# Minibinder mutations against a NifU C-terminal domain-containing protein

The target is a bacterial NIF system FeS cluster assembly NifU C-terminal domain-containing protein.

Target sequence: MAIARRVEEALSDVRRALVADGYELAVQDLPGGTLRIQIEAGPQACAECLVPKEVMLEILRASLDGLFHVGTLELLYPGDVSQMNGGDHA

Starting binder: PSIMEYIELFREAVGGPLPKEKQDEVEYLEKLAEEGKDTPEEVKEAAITLLIMYMEFRREKANN

Backbone model:
């Protein structure tokens, strides 16, 4: 939990930019040292305003540089795999 | 990535001319990259600036 707060502070500018265009950014500190960042489109999201995913990933890496905890970074864009993960919605 | 690499990614994604204010900011970032001023903090700031400019540019273009 404390690591997620440090990451959230480091990503505050990115989050602010995304919120301004109607996106949401969620951060999850997963077991095994993976930090998952999910970007979801809200009801008023600007459909073509996101940078390419590869560009966003590099921006996130730059924003998180210097945090010792960040081992593996997983970025999910709107519509990525999370809906069908492992045995459905049960 | 370096500041120059972020600028190249940004330019490729934009694909066209920028308003003067944004063009001036990109030129400032290019100068920093040419001078080798790419500490982690400077790279982060440049990346955030480019992200914000890109999203503003795309929003303005979508609104026409």
């Amino acid at each position: 939990m404390a690591i997620a707060r440090r990451v959230e502070e480091a990503l505050s500018d990115v989050r602010r930019a995304l919120v301004a265009d109607g996106y949401e950014l969620a951060v999850q500190d997963l077991p095994g040292g993976t930090l998952r960042i999910q970007i979801e489109a809200g009801p008023q999201a600007c459909a073509e305003c996101l940078v390419p995913k590869e560009v966003m990933l590099e921006i996130l890496r730059a924003s998180l540089d210097g945090l010792f905890h960040v081992g593996t970074l997983e970025l999910l864009y709107p519509g990525d795999v999370s809906q069908m993960n492992g045995g459905d919605h049960a | 990535p370096s500041i120059m690499e972020y600028i190249e990614l940004f330019r490729e994604a934009v694909g066209g001319p920028l308003p003067k204010e944004k063009q001036d900011e990109v030129e400032y970032l290019e100068k920093l990259a040419e001078e080798g001023k790419d500490t982690p903090e400077e790279v982060k700031e440049a990346a955030i600036t480019l992200l914000i400019m890109y999203m503003e540019f795309r929003r303005e273009k979508a609104n026409n």

Every structure and outcome described here is computed, and none comes from a measurement.

## Round 1: E30Q

Binder residue E30 sits in helix 2 and makes no lasting contact with the target. Changing it to glutamine is predicted to be neutral, so the starting design stays. Q30 is also clear of the target, which probably explains why losing the charge matters so little.

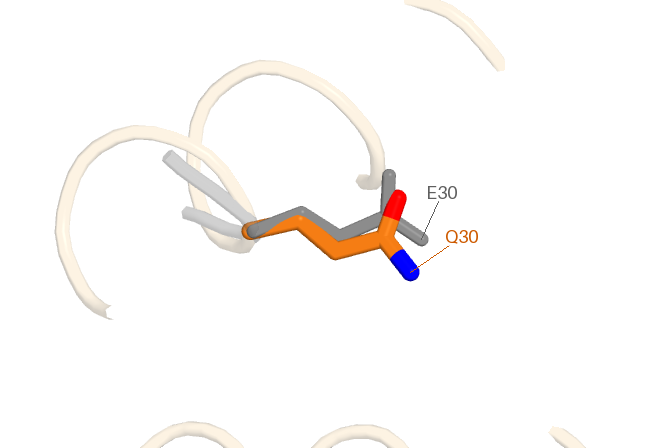
E30Q, with the old side chain in gray and the new one in orange; target residues, blue in these close-ups, are too distant to appear. In every panel, a dashed line is a polar contact in that particular model; the text follows the consensus of the predictions, so the two can differ.

## Round 2: A47E

The binder's A47, in helix 3, rests against target I59. With glutamate here, predicted affinity falls sharply, and the mutation is dropped. The variant has no reliably modelled binding mode. A likely reason is that a site suited to a methyl group cannot take a longer, charged side chain against a hydrophobic residue.

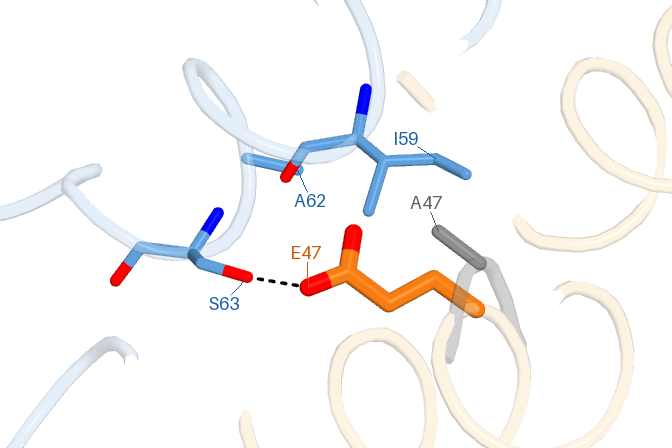
A47E with target I59, A62 and S63.

## Round 3: A47K

Lysine now replaces the same alanine beside target I59. This is predicted to be strongly deleterious, and A47 stays. Again the binder cannot be placed with confidence. Since both charges fare badly, the trouble is probably bulk or the burial of a charge, whatever its sign.

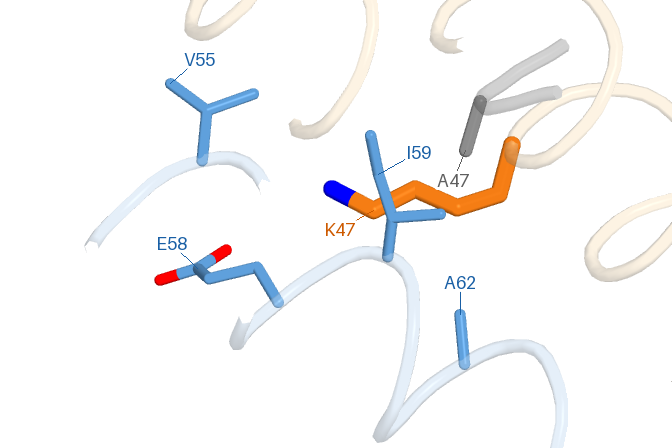
A47K with target V55, E58, I59 and A62.

## Round 4: P40D/L51P/R58K

All three binder positions lie in helix 3. P40 grazes target D65, and L51 nestles among V14, V51, M56 and I59. R58 forms a salt bridge with target E48, hydrogen-bonds to its backbone and touches C49.

The combination is predicted to impair binding and is set aside. D40 makes no steady contact, P51 reaches only target V55 and I59, and K58 keeps only C49. Binder Y6 also loses its hydrogen bond to the target. A proline in mid-helix and the lost E48 interactions are both plausible causes, but this round cannot separate them.

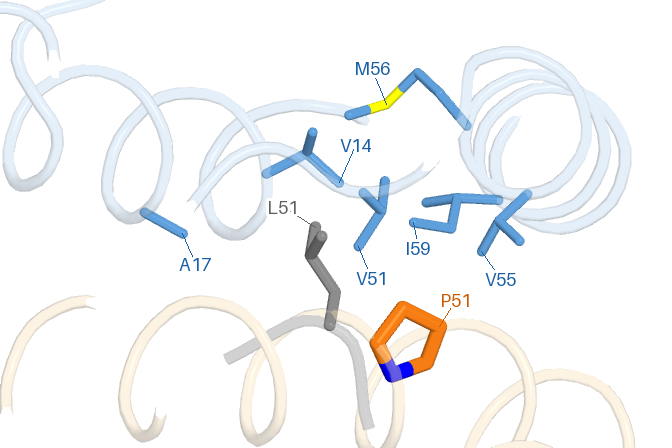
L51P with target V14, A17, V51, V55, M56 and I59.

## Round 5: R59K

Binder R59, late in helix 3, forms a salt bridge with target D21. Lysine leaves predicted affinity about where it was, so R59 remains. K59 preserves the bridge, with some reshuffling of nearby hydrophobic contacts, suggesting that either positive side chain can serve.

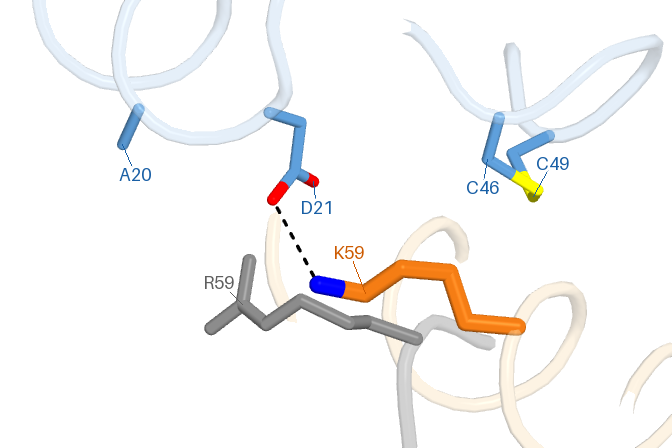
R59K with target A20, D21, C46 and C49.

## Round 6: P1Q

P1, at the binder's N-terminus, lies against target E58. Glutamine is predicted to be beneficial, and this variant becomes the best design so far. Q1 hydrogen-bonds to E58, while binder L9 gains contact with E58, I48 with V14, and M55 trades A17 for Y23. A flexible polar side chain probably suits the carboxylate better than a proline ring, though the shifts in packing may contribute.

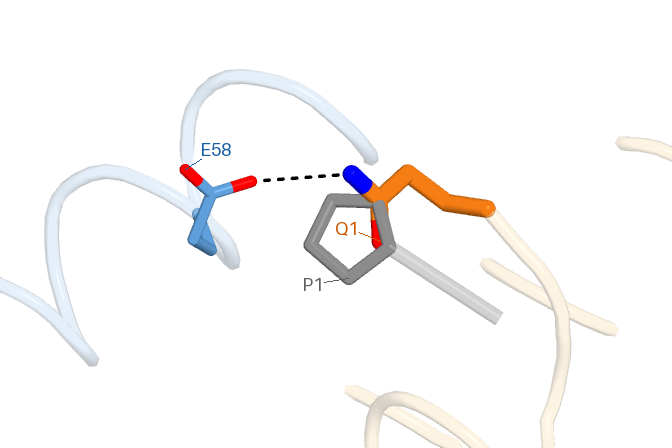
P1Q with target E58.

## Round 7: A33R

Binder A33, in helix 2, has no persistent target contact. Predicted affinity falls with arginine, and the alanine is kept. R33 does not engage the target either, so the contacts offer no explanation.

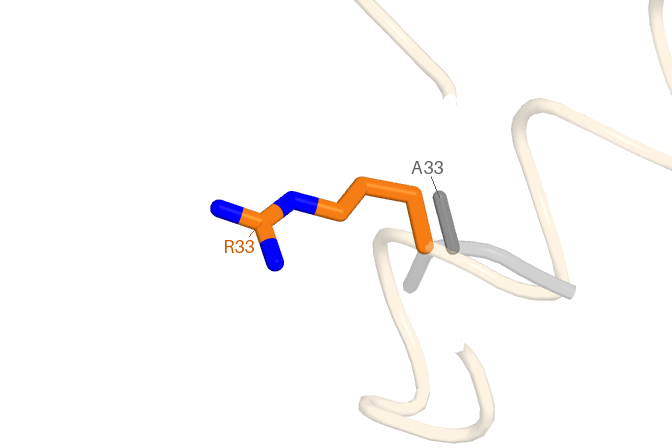
A33R, with no target residue near enough to show.

## Round 8: Y6H/I52V/R58L

Y6, in the binder's helix 1, hydrogen-bonds to the backbone of target E58 and leans on E58, I59 and A62. In helix 3, I52 touches target A17, while R58 hydrogen-bonds to the E48 backbone and contacts C49.

Together the mutations are predicted to be deleterious, and they are discarded. H6 touches only E58, V52 hardly reaches A17, and L58 lies against C49, L50 and V51. Both hydrogen bonds are gone, and the leucine's new hydrophobic contacts apparently do not compensate, although no single mutation can be blamed.

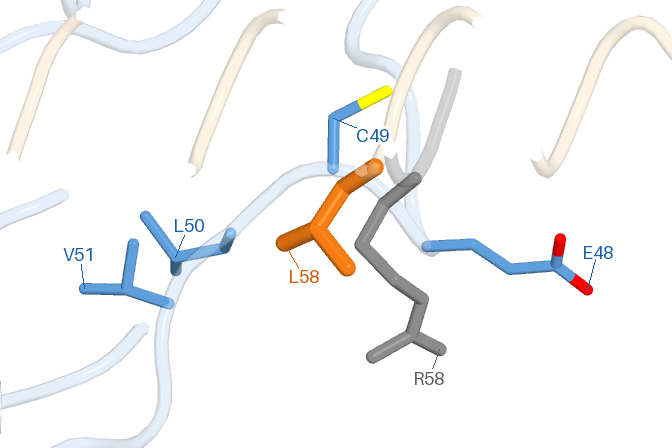
R58L with target E48, C49, L50 and V51.

## Round 9: A47E/I48H/R59S

Along the binder's helix 3, A47 meets target I59, I48 meets D13 and V14, and R59 pairs with D21. Replacing all three is predicted to impair binding severely, so none of the mutations is kept. No dependable complex emerges. A47E did much the same alone and could account for the result, leaving the other two mutations unjudged.

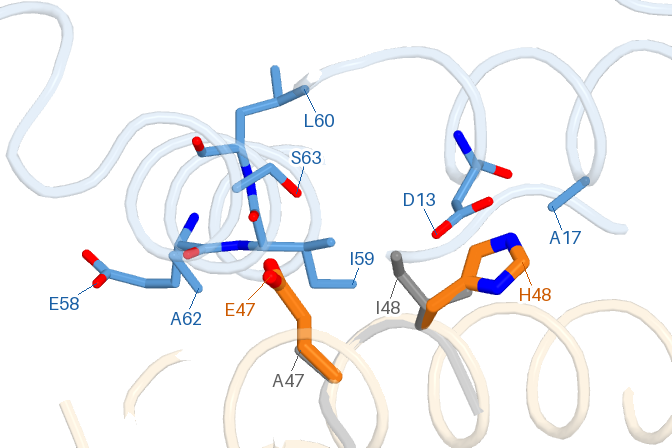
I48H and A47E, laid onto the earlier design's pose, with target D13, A17, E58, I59, L60, A62 and S63.

## Round 10: E12K

Binder E12 is in helix 1, without a stable target contact. Reversing its charge is predicted to be neutral, and the best design so far is unchanged. K12 finds no partner either, consistent with a position outside the interface.

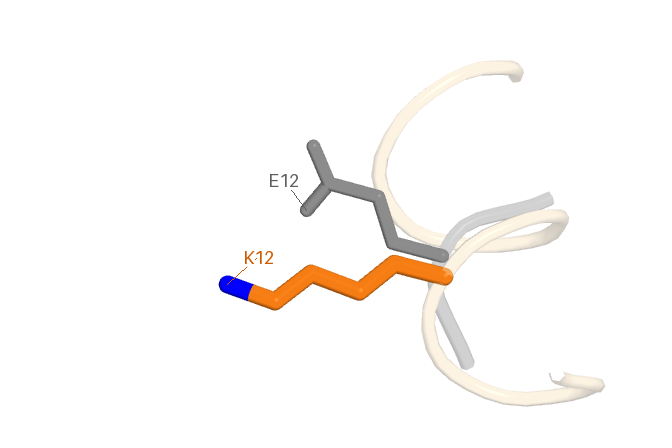
E12K, with no target residue in range.

## Round 11: Q1P/Y6F/I52M

Binder Q1 hydrogen-bonds to target E58, Y6 bonds to that residue's backbone while touching I59 and A62, and I52 contacts A17. Predicted affinity holds roughly steady with these three mutations, which are not adopted.

P1 and F6 give up the hydrogen bonds but still touch E58. F6 also keeps I59 and A62, and M52 keeps A17. Those bonds therefore seem dispensable in this combination, though a gain from one mutation could mask a loss from another.

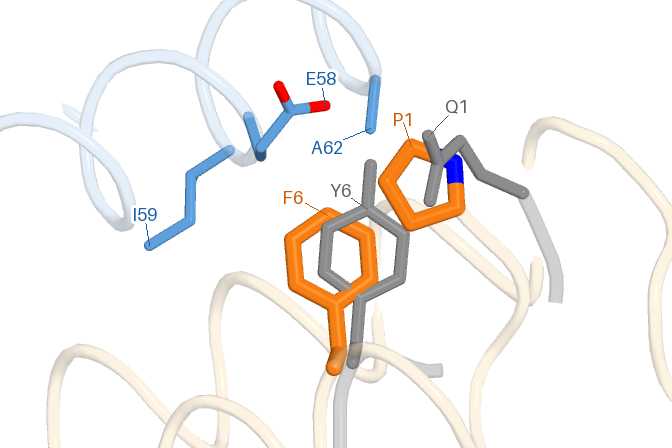
Y6F and Q1P with target E58, I59 and A62.

## Round 12: Y54M

Y54, in the binder's helix 3, covers the target loop residues L50, V51 and P52. Methionine is predicted to impair binding, so the tyrosine stays. M54 keeps V51 and reaches V55 but loses L50 and P52. A broad aromatic ring probably covers this hydrophobic loop better than a slender, flexible chain.

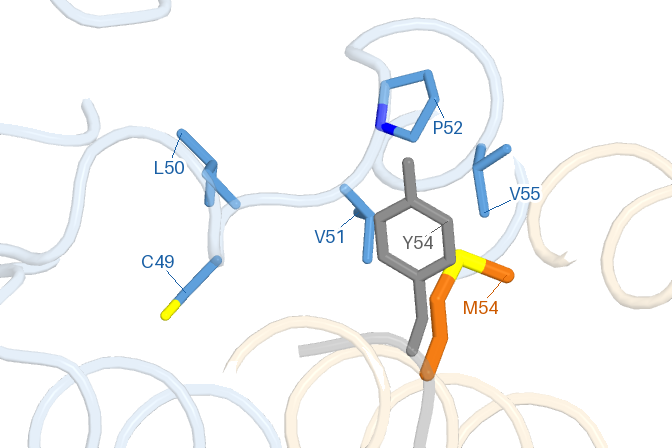
Y54M with target C49, L50, V51, P52 and V55.

## Round 13: K44P

Binder K44, early in helix 3, lies against target S63. With proline, predicted affinity falls, and the mutation goes no further. P44 touches A62 instead. Proline lacks both lysine's reach and a backbone NH, so it may cost contact and disturb the helix.

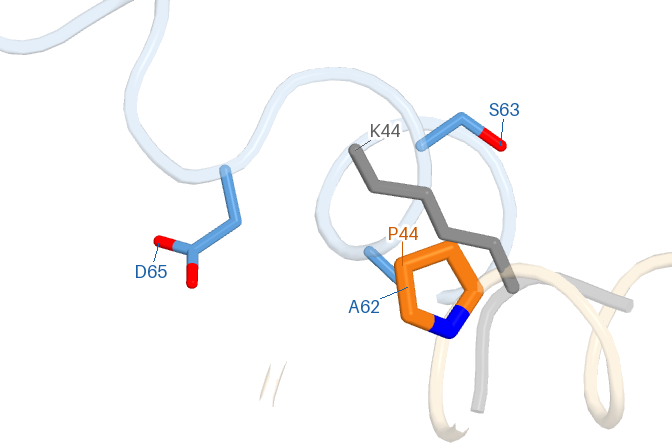
K44P with target A62, S63 and D65.

## Round 14: Q1R

Arginine replaces binder Q1, the hydrogen-bond partner of target E58. The change is predicted to be neutral, and Q1 is retained. R1 lies against E58 and forms a salt bridge with it. At a presumably exposed chain end, an ion pair may be worth no more than the hydrogen bond it replaces.

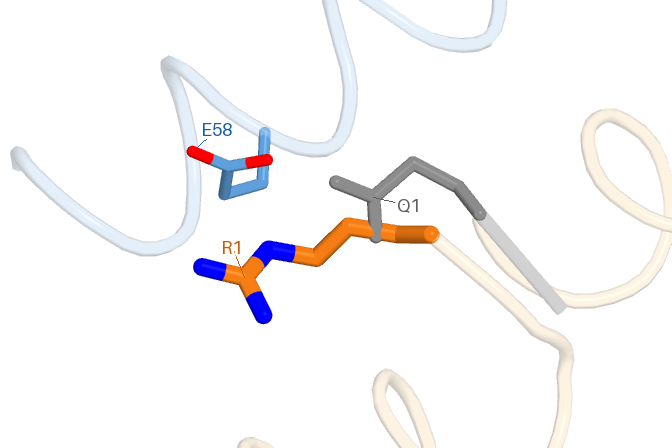
Q1R with target E58.

## Round 15: L9T/A47R/L51I

Binder L9, in helix 1, touches target E58. A47 faces I59, and L51 contacts V51, M56 and I59. Predicted affinity falls steeply for this triple mutant, which is rejected. Its position on the target is too uncertain to read contacts from. A47R fits the pattern of large, charged residues faring badly there, but L9T and L51I may add to the loss.

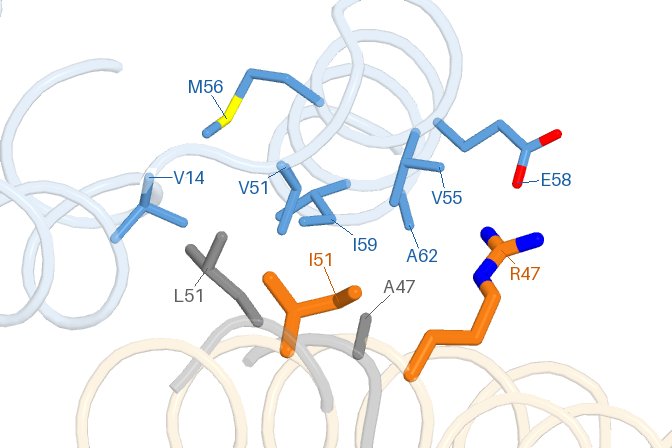
L51I and A47R with target V14, V51, V55, M56, E58, I59 and A62.

## Round 16: Y6H/E34R/I52V

Binder Y6 contacts target E58, I59 and A62 and hydrogen-bonds to the E58 backbone. E34, in helix 2, has no steady partner on the target, and I52 touches A17.

This set is predicted to improve binding greatly, and it becomes the best design so far. H6 keeps only its contact with E58, R34 stays clear of the target, and V52 just brushes A17. Meanwhile binder L51 and M55 gain contact with A17, and Q1 settles against E58.

These modest shifts do not readily explain so large a gain. Round 8 shared Y6H/I52V, so the difference points to a cost from R58L, a benefit from E34R, or both. E34R might act through the binder's overall charge or fold, but it is never tested alone.

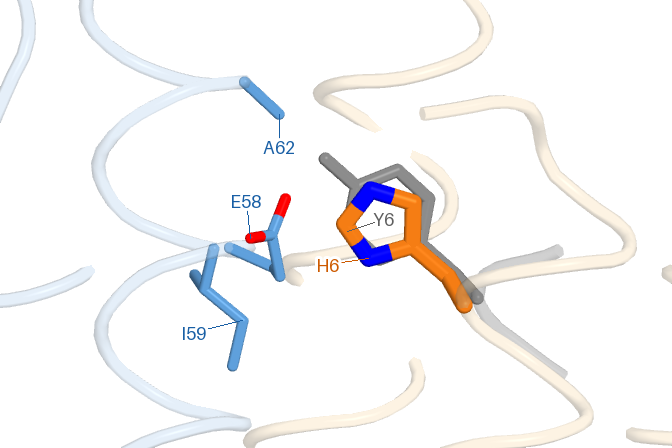
Y6H with target E58, I59 and A62.

## Round 17: A33G/I48V/V52P

Binder A33 is away from the interface, I48 touches target D13, and V52 skims A17. The three mutations are predicted to be deleterious together and are not carried forward. G33 makes no steady contact, V48 keeps D13, and P52 rests on A17. With contacts so similar, the cause may lie in the binder itself, since glycine and proline both tend to destabilize helices.

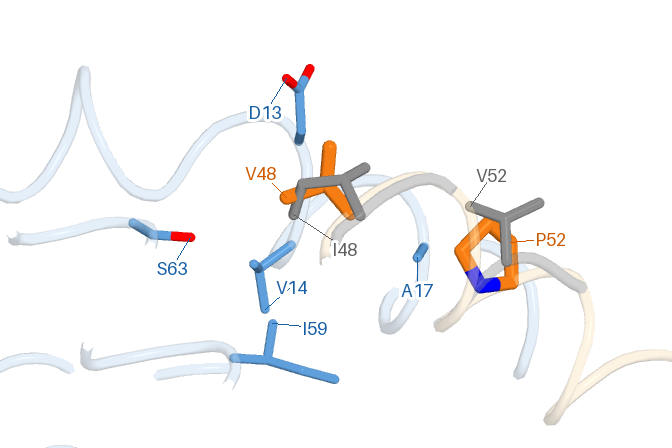
I48V and V52P with target D13, V14, A17, I59 and S63.

## Round 18: A33R

A33R returns, now next to binder R34, with the alanine still making no lasting target contact. Predicted affinity falls, as in round 7, and A33 stays. R33 has no target partner, yet binder Q1 loses its packing against E58 and K44 loses contact with A62. An indirect effect on the binder's helical bundle is possible, but the contacts do not establish one.

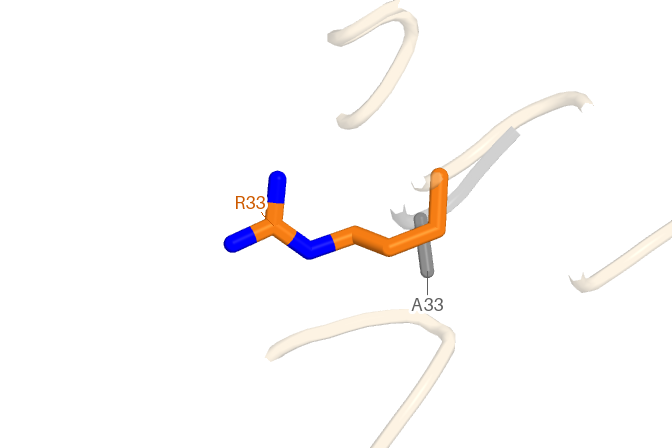
A33R, again with no target residue close enough to draw.

## The final design

The best design overall comes from round 16 and carries P1Q/Y6H/E34R/I52V. Its interface is confidently modelled, and it is predicted to bind far better than the starting design.

Final binder: QSIMEHIELFREAVGGPLPKEKQDEVEYLEKLAREGKDTPEEVKEAAITLLVMYMEFRREKANN

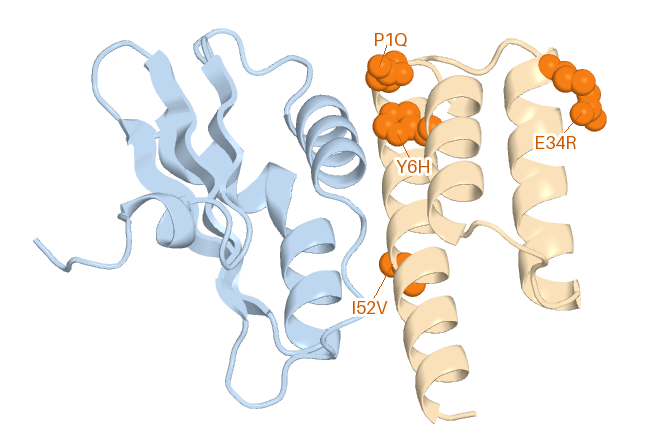
The final complex, with the target in pale blue, the binder in pale orange and the side chains that differ from the start as orange spheres.

## What this target wants from a binder

The predictions favor a hydrophobic face on the binder's helix 3. It has a small residue at 47 against target I59, leucine at 51 among V14, A17, V51, M56 and I59, and an aromatic ring at 54 over L50 and V51. Binder M55, never varied, extends this surface to A17 and L18.

Polar contacts flank that face. The favored design has arginine at 58 for target E48, a positive residue at 59 for D21, and lysine at 44 by A62 and S63. Glutamine or arginine at position 1 suits target E58. Binder positions 6 and 52 accept several side chains in combination, with histidine and valine doing best alongside R34 and R58.

Above all, the predictions argue against large, charged residues at binder position 47. They also disfavor methionine at 54, proline within helix 3 and arginine at 33, which shows that even a position off the interface can matter.